A binder for this site on the RelE/StbE family addiction module toxin from Eggerthellaceae had to accommodate a largely helical surface on which hydrophobic side chains lay among lysines and glutamates. The chemical problem was to cover the former while satisfying the charges of the latter. All structures and outcomes below came from a predictive model, not from measurement, and real binding may differ.

Target sequence: MYRSINSPAFERDVKKCMKKHWDMGSFKAAISAILHSDEEPIPLKYNDHALSGNLQGKRELHVKGRTSDWLIMYEIVDGVVGFARTGGHDDLF

Starting antibody Fv: VH: QVQLVESGAEVKKPGSSVKVSCKASGGTFSDLIISWVRQAPGRGLEWMGRFDPKYGRTNYAQNFPGRVTITADKSTSTVYMELRSLTSDDTAVYYCAREDILIDMDVWGQGTMVTVSS VL: AIRMTQSPSTLSASVGDRVTITCRASQTILFNLAWYQQKPGKAPKLLIYDAISLASGVPSRFSGSGSGTEFTLTISSLQPDDFATYYCQQDDHNSDWTFGQGTRLEIK

Computed backbone of the complex, before any changes:
Amino acid sequence: MYRSINSPAFERDVKKCMKKHWDMGSFKAAISAILHSDEEPIPLKYNDHALSGNLQGKRELHVKGRTSDWLIMYEIVDGVVGFARTGGHDDLF
Amino acid sequence: QVQLVESGAEVKKPGSSVKVSCKASGGTFSDLIISWVRQAPGRGLEWMGRFDPKYGRTNYAQNFPGRVTITADKSTSTVYMELRSLTSDDTAVYYCAREDILIDMDVWGQGTMVTVSS
Amino acid sequence: AIRMTQSPSTLSASVGDRVTITCRASQTILFNLAWYQQKPGKAPKLLIYDAISLASGVPSRFSGSGSGTEFTLTISSLQPDDFATYYCQQDDHNSDWTFGQGTRLEIK
């Protein structure tokens, strides 16, 4: 299981998700899938994929899969997961 | 329904070791992450470490450097916690607890009293 | 290690009262917080996980709130069965799990 660090922006984003009463159980499952990705593949339902352009090196995961706009943006550097942002697509881009 | 049954109370001398068992039933052993938590009389709770059978991984609390070993026997669905170099400060009730991936320690053993006295 | 500080250490209240207990973490733990109830001679019982989620079989008068470093447990209308000691616990995956020192809830 990877260790991780949270950006300050990520922490603020999580508070917003909680205030919106978004499903934090699904969020925790998605975080866990990212953190265990050194040992097993991220489930396909999360539609996890690499980002391109000015976000090259970062990845995004869909917390509730293709049916929702809830994203987690992260990167993996030197065996550590860096959580960058989370929330709806329009809030992040 | 998962149940955890611990071994019986123990009286130990300073400098010795204790090995507490936690037998799991009512679930698939390979899915049961087991934590150990202790509580000295009249005191709060202290996490000691965990065993994750899915990844074959143990994690130990930094407060017990080199003193704790957690092992398992899959054939008997039993997890063991061994605490070495006992002192009177180790007198406590020792609990095992099942961690759920999404829910914290939701199933607890009944506790094992370990008394360390000369 | 992440230090968890509960307040108050002891709280006296009457049946029917609304009760709040607070828990502060020495660094951010996002929503990675659980609340437990413990009665004398018994193992702890999980009440709340993920800061706000009610565990199975726990009465709806219990609720959790907060994120980051500050959290609360609320009992909306205290019942006789609720006199116990309450612990918060952080479950951050980067650190050893730690508990608050406990809050003893007594009959006034």

The prefixes H: and L: mark heavy- and light-chain residues, and unprefixed residues belong to the target. Numbering is sequential along each chain. Each round was compared with the incumbent, the best design up to that point.

## Round 1

Phenylalanine was put in place of L:His93, a CDR-L3 residue that touched Met1 and Leu35 and hydrogen-bonded to Ser4. Predicted affinity was higher, and the variant became the incumbent. The new ring lay against Lys28, Ile31, Ser32 and Leu35, where nonpolar contact probably outweighed the lost hydrogen bond.

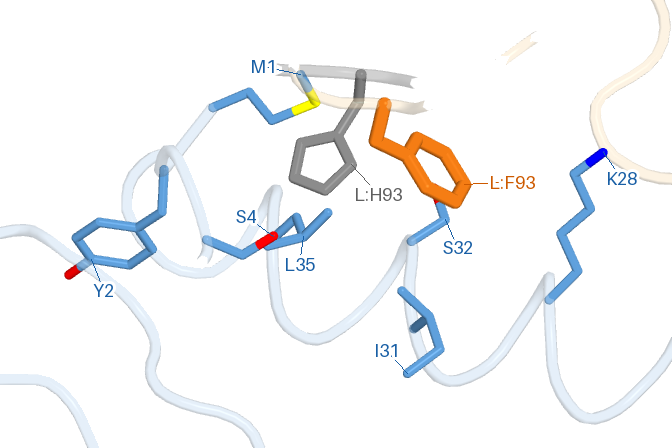
Phenylalanine in place of L:His93 near Lys28, Ile31, Ser32 and Leu35, with the old side chain gray, the new one orange and target residues blue. Each close-up shows one of several predicted models, with close polar atoms joined by dashes; the description keeps to bonds found in a majority of the models.

## Round 2

Arginine went in place of L:Phe31 in CDR-L1, which had covered Val14, Met18, Met24, Phe27 and Lys28. The variant ranked far worse. No reliable binding pose emerged, plausibly because a positive charge suited neither this hydrophobic patch nor its lysine.

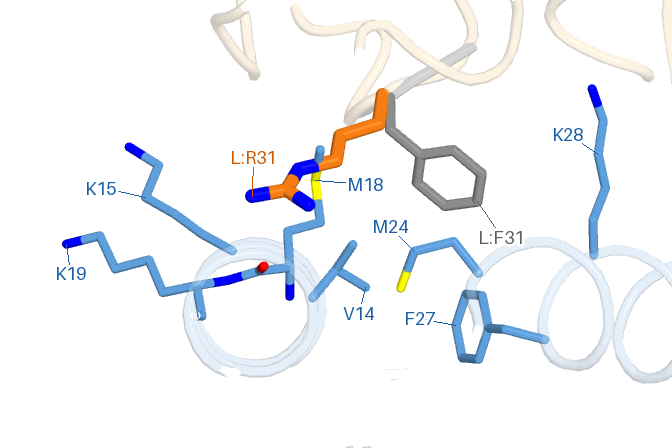
Arginine in place of L:Phe31, overlaid on the incumbent's pose near Val14, Met18, Met24, Phe27 and Lys28.

## Round 3

This round combined lysine in place of H:Arg57 (CDR-H2) with arginine in place of L:Asp91 (CDR-L3). The former had touched Met1 and formed a salt bridge with Glu39, and the latter had paired with Lys28. The ranking was essentially unchanged, so the incumbent stayed. H:Lys57 preserved the Glu39 bridge, but L:Arg91 brought like charge close to Lys28, and the contacts did not explain why this was tolerated.

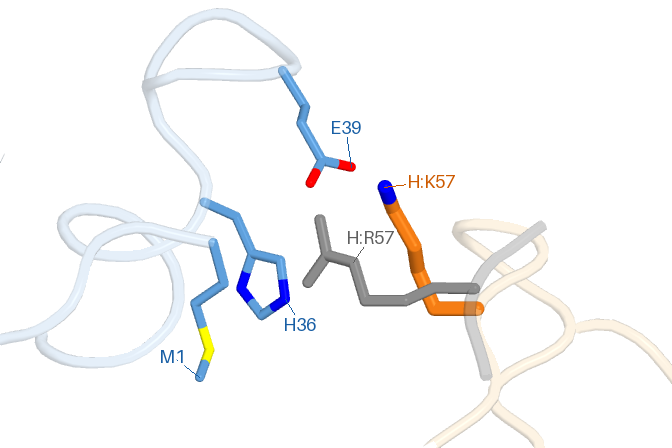
Lysine in place of H:Arg57 near Met1, His36 and Glu39.

## Round 4

Serine was tried in place of H:Arg57, the partner of Glu39, with aspartate in place of L:Phe93, which lay against Ile31 and Leu35. The pair was computed to be strongly unfavorable, and the complex could not be placed with confidence. Either losing the salt bridge or burying a carboxylate could have been responsible.

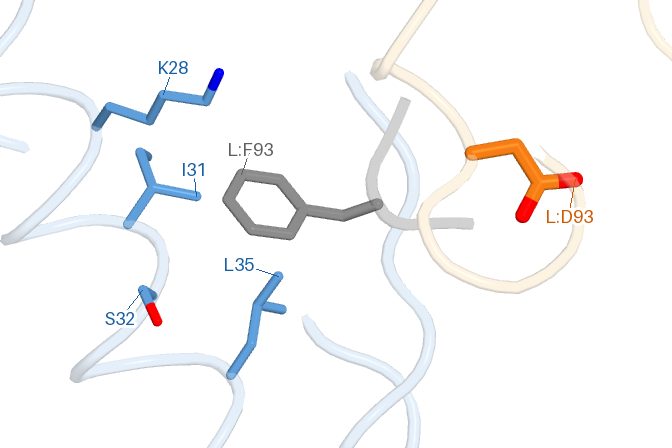
Aspartate in place of L:Phe93, overlaid on the incumbent's pose near Lys28, Ile31, Ser32 and Leu35.

## Round 5

Leucine went in place of H:Ile101 (CDR-H3), which touched Ser32, and tyrosine in place of L:Asp50 (CDR-L2), which formed a salt bridge with Lys28. The variant ranked higher, and both replacements were carried forward. H:Leu101 made no persistent contact, whereas L:Tyr50 rested on Met24, Gly25 and Lys28, and L:Asn32 gained a hydrogen bond to Lys28. These contacts may have compensated for the bridge, although neither replacement was tested alone.

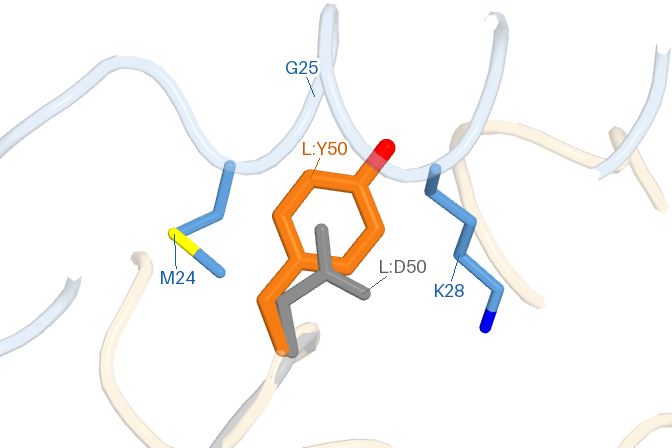
Tyrosine in place of L:Asp50 near Met24, Gly25 and Lys28.

## Round 6

Lysine was put in place of L:Phe93, then in contact with Met1, Lys28, Ile31, Ser32 and Leu35. Predicted affinity was much lower, and no dependable pose was found. This single replacement suggested that the largely nonpolar surface beside Lys28 could not accept a positive charge instead of the ring.

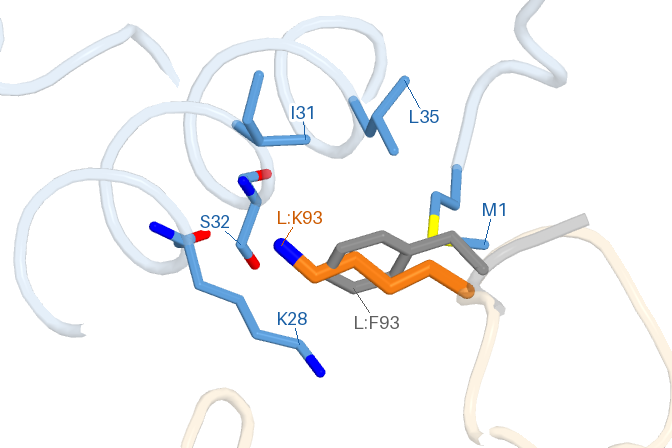
Lysine in place of L:Phe93, overlaid on the incumbent's pose near Lys28, Ile31 and Leu35.

## Round 7

Tyrosine in place of H:Leu102, a CDR-H3 residue that grazed Gly25 and Lys28, accompanied histidine in place of L:Leu30, a CDR-L1 residue against Glu11. The variant ranked lower. H:Tyr102 reached His36, and L:His30 touched Asn6 and hydrogen-bonded to Glu11. Contacts shifted elsewhere too, with L:Phe31 leaving Met24 and H:Tyr55 leaving His36, so the rings may have disturbed the fit.

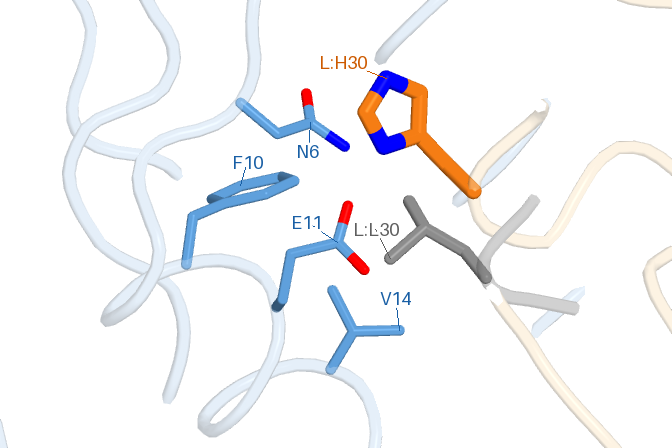
Histidine in place of L:Leu30 near Asn6, Phe10, Glu11 and Val14.

## Round 8

Isoleucine was tried in place of L:Leu30, next to Glu11, with serine in place of L:Asp91, the partner of Lys28. The result ranked far worse, even though L:Ile30 spread across Asn6, Phe10, Glu11 and Val14. Lys28 lost its bonds to L:Asp91 and L:Asn32 and paired with H:Asp104 instead. Since round 3 had tolerated losing L:Asp91, that bridge alone was an unlikely explanation.

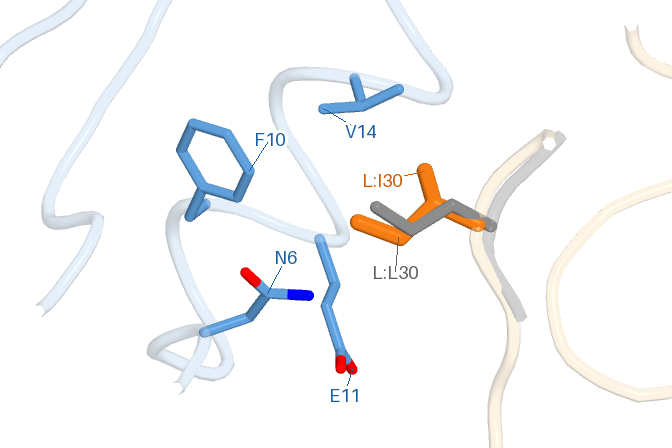
Isoleucine in place of L:Leu30 near Asn6, Phe10, Glu11 and Val14.

## Round 9

Glutamate went in place of H:Arg57, which paired with Glu39, and threonine in place of L:Asn94, a CDR-L3 residue hydrogen-bonded to the backbone and side chain of Ser4. The combination was computed to be highly unfavorable and left the binding pose uncertain. Repulsion from Glu39 was a plausible cause, as was disruption of the Ser4 bonds.

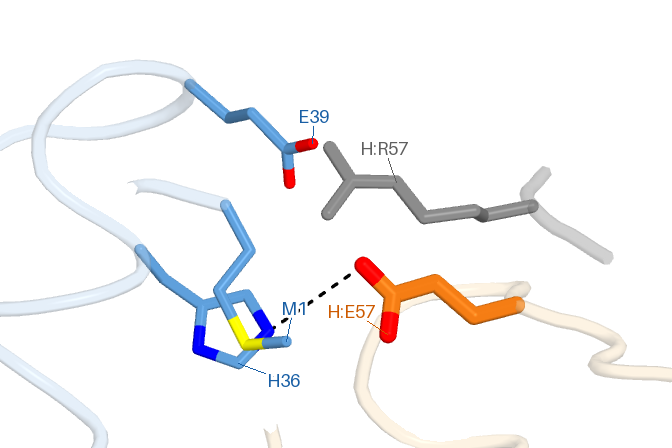
Glutamate in place of H:Arg57 near Met1, His36 and Glu39.

## Round 10

Proline in place of H:Leu102, lightly touching Gly25 and Lys28, was combined with tyrosine in place of L:Phe31 on its hydrophobic patch. Predicted affinity was far lower. H:Pro102 settled against Gly25 and Lys28, while L:Tyr31 kept Val14 and Met18 and gained Lys15 but left Met24, Phe27 and Lys28. The hydroxyl may have displaced the ring, or proline may have reshaped CDR-H3.

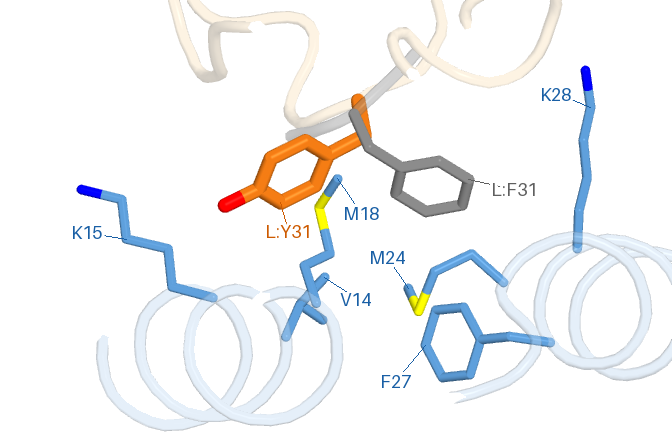
Tyrosine in place of L:Phe31 near Val14, Lys15, Met18, Met24 and Phe27.

## Round 11

Methionine was put in place of L:Tyr50, which covered Met24, Gly25 and Lys28, and aspartate in place of L:Asn94, bonded to Ser4. The variant ranked worse. L:Met50 touched the same residues, and L:Asp94 kept the hydrogen bonds while its packing moved from Ser4 to Arg3. Such similar contacts offered no clear explanation.

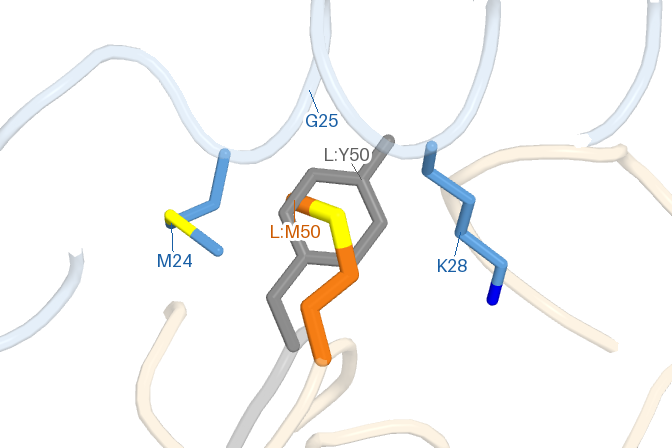
Methionine in place of L:Tyr50 near Met24, Gly25 and Lys28.

## Round 12

Isoleucine went in place of L:Thr28, a CDR-L1 residue touching Glu11, and methionine in place of L:Phe93, beside Ile31 and Leu35. This design ranked much lower and had no credible pose. A flexible chain may have been a poor substitute for the flat ring, though the threonine could also have mattered.

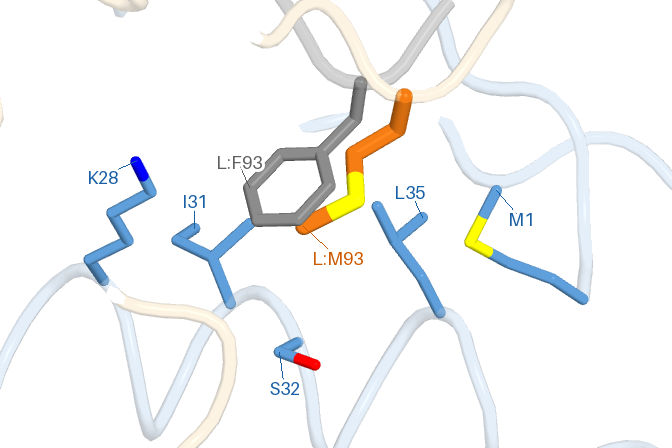
Methionine in place of L:Phe93 near Lys28, Ile31, Ser32 and Leu35.

## Round 13

Tryptophan was tried in place of H:Leu102, at the edge of Gly25 and Lys28, with asparagine in place of L:Leu30, against Glu11. The pair was computed to be strongly unfavorable. H:Trp102 reached His36 and L:Asn30 touched Asn6 and Glu11, but L:Phe31 lost Met24 and Phe27. As in round 7, a bulky ring and a polar replacement together appeared to shift this phenylalanine.

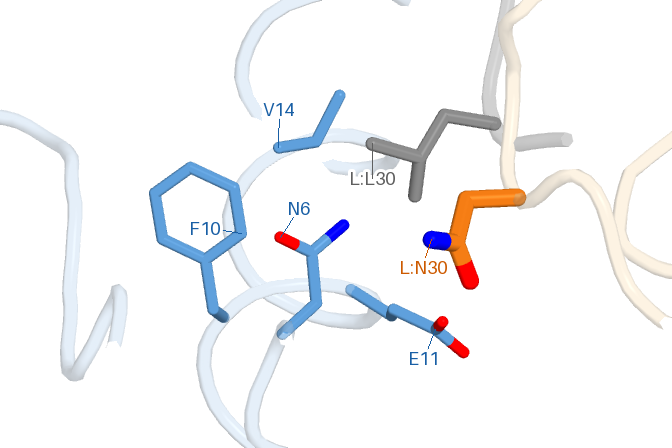
Asparagine in place of L:Leu30 near Asn6, Phe10, Glu11 and Val14.

## Round 14

Glutamate in place of H:Leu101, which had no lasting target contact, came with tyrosine in place of L:Phe93, which spanned Met1, Lys28, Ile31, Ser32 and Leu35. The variant ranked far worse. H:Glu101 found no stable partner, and L:Tyr93 lost Met1 and Ser32. An unpaired charge or a poorly accommodated hydroxyl could have accounted for the decline.

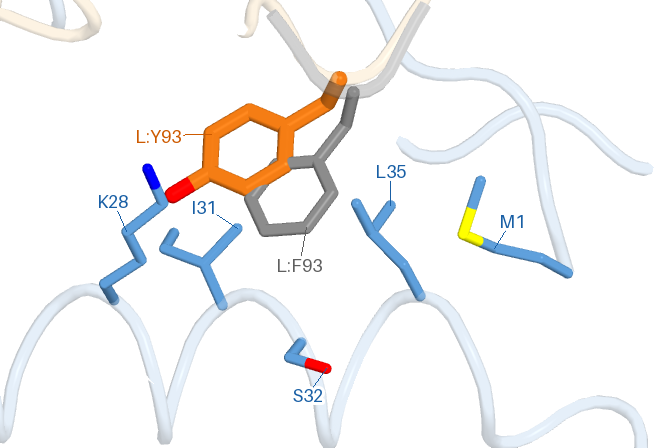
Tyrosine in place of L:Phe93 near Met1, Lys28, Ile31, Ser32 and Leu35.

## Round 15

Aspartate went in place of L:Tyr50, over Met24, Gly25 and Lys28, and tyrosine again in place of L:Phe93, beside Ile31 and Leu35. Predicted affinity was much lower, with no well-defined pose. Aspartate had been compatible with a pose in earlier designs, so suspicion fell mainly on the tyrosine shared with round 14.

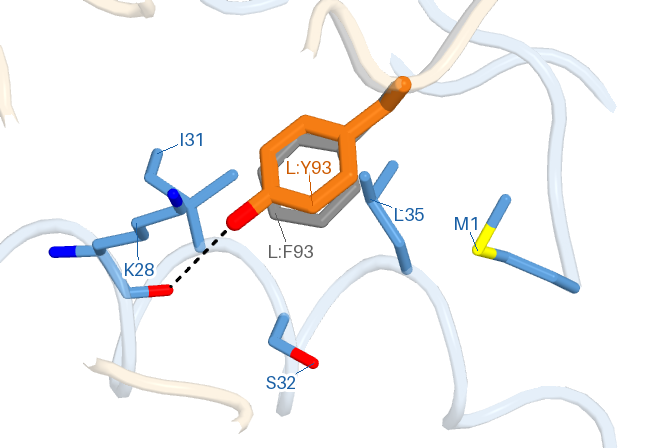
Tyrosine in place of L:Phe93 near Lys28, Ile31, Ser32 and Leu35.

## Round 16

Leucine was put in place of H:Tyr55, a CDR-H2 residue that lay against His36 and Glu40 and hydrogen-bonded to the latter. Tyrosine went in place of L:Thr28, next to Glu11. The design ranked far lower. H:Leu55 only brushed His36, Glu39 and Glu40, L:Tyr28 still touched Glu11, and L:Phe31 lost Lys28. Removing a polar partner from the acidic loop probably contributed.

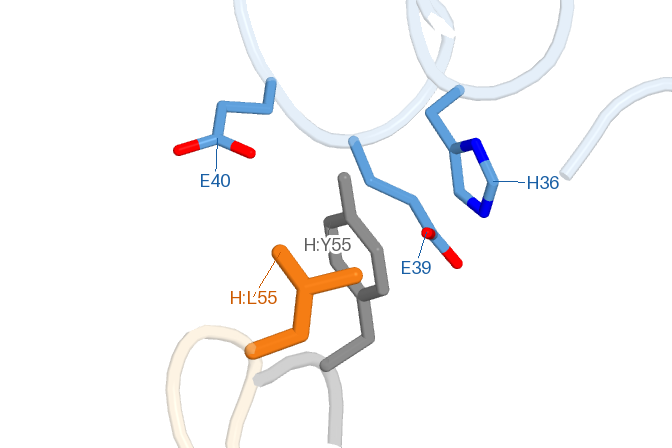
Leucine in place of H:Tyr55 near His36, Glu39 and Glu40.

## Round 17

Arginine was tried in place of H:Tyr55, by His36 and Glu40, with leucine in place of L:Asn32, the CDR-L1 residue hydrogen-bonded to Lys28. The combination was computed to be favorable and became the incumbent. H:Arg55 kept His36 and formed a salt bridge with Glu40, while L:Leu32 lay along Lys28. Charge pairing and nonpolar contact with the lysine's hydrocarbon stem could both have helped.

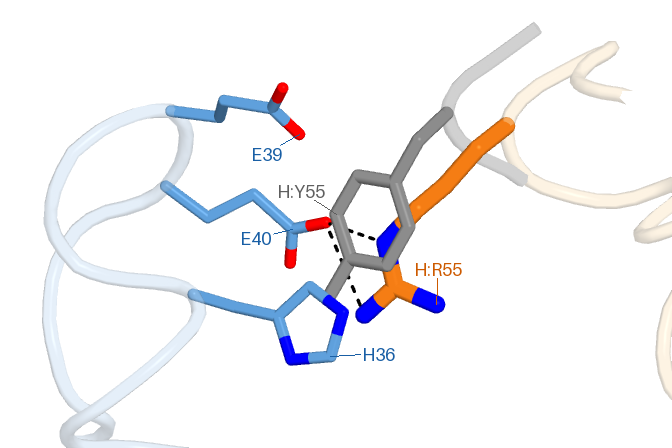
Arginine in place of H:Tyr55 near His36, Glu39 and Glu40.

## Round 18

Tyrosine went in place of L:Leu32, against Lys28, and aspartate in place of L:Tyr50, over Met24, Gly25 and Lys28. The variant ranked better, and both replacements were kept. L:Tyr32 maintained the contact with Lys28, L:Asp50 restored the original salt bridge, and L:Thr28 gained a hydrogen bond to Glu11. The lysine thus had both a ring alongside it and another carboxylate partner, which may explain why reversing part of round 5 was beneficial here.

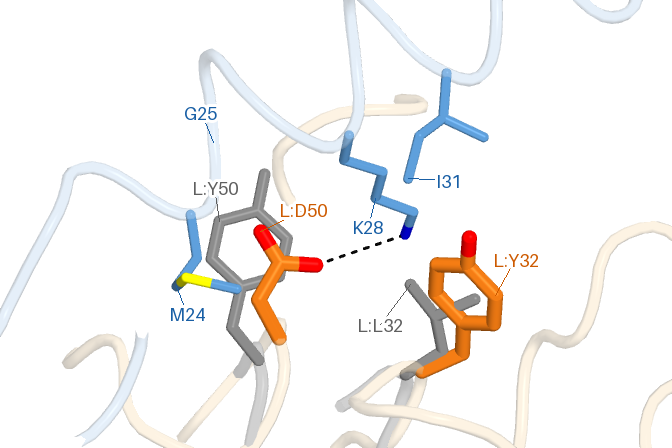
Aspartate in place of L:Tyr50 and tyrosine in place of L:Leu32 near Met24, Gly25, Lys28 and Ile31.

## Final design and site preferences

The round 18 design was the best overall. It ranked far better than the start, from which it differed at H:Arg55, H:Leu101, L:Tyr32 and L:Phe93, and its interface was predicted with confidence.

Final Fv: VH: QVQLVESGAEVKKPGSSVKVSCKASGGTFSDLIISWVRQAPGRGLEWMGRFDPKRGRTNYAQNFPGRVTITADKSTSTVYMELRSLTSDDTAVYYCAREDLLIDMDVWGQGTMVTVSS VL: AIRMTQSPSTLSASVGDRVTITCRASQTILFYLAWYQQKPGKAPKLLIYDAISLASGVPSRFSGSGSGTEFTLTISSLQPDDFATYYCQQDDFNSDWTFGQGTRLEIK

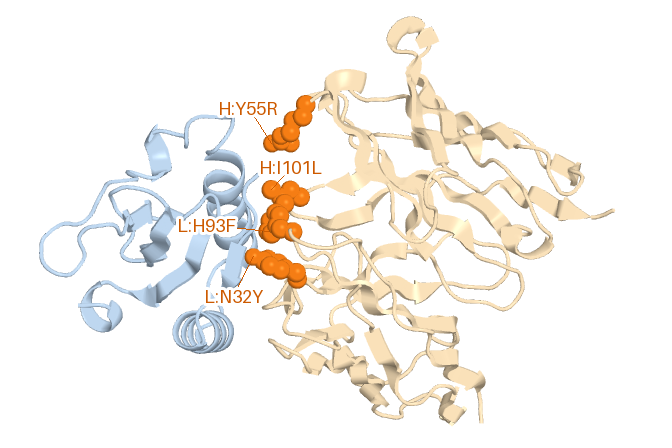
The final complex, with the target pale blue, the binder pale orange and side chains that differ from the start shown as orange spheres.

The predictions favored phenylalanine on both hydrophobic patches, with L:Phe31 over Met18, Met24 and Phe27, and L:Phe93 over Ile31 and Leu35. These positions had the most direct support, from single replacements. Around Lys28, the preferred arrangement combined L:Tyr32 with L:Asp50 and L:Asp91, although the last bridge appeared dispensable in one context. The acidic loop was best matched by positive side chains, H:Arg55 for Glu40 and H:Arg57 for Glu39. L:Asn94 supplied hydrogen bonds to Arg3 and Ser4, while L:Thr28 and L:Leu30 met the helix at Glu11.

The predictions most clearly disfavored a positive charge at either phenylalanine position. With less certainty, because the replacements came in pairs, they also argued against tyrosine at those positions, aspartate or methionine at L:93, leucine at H:55, loss of positive charge at H:57, polar residues at L:30, and large rings or proline at H:102.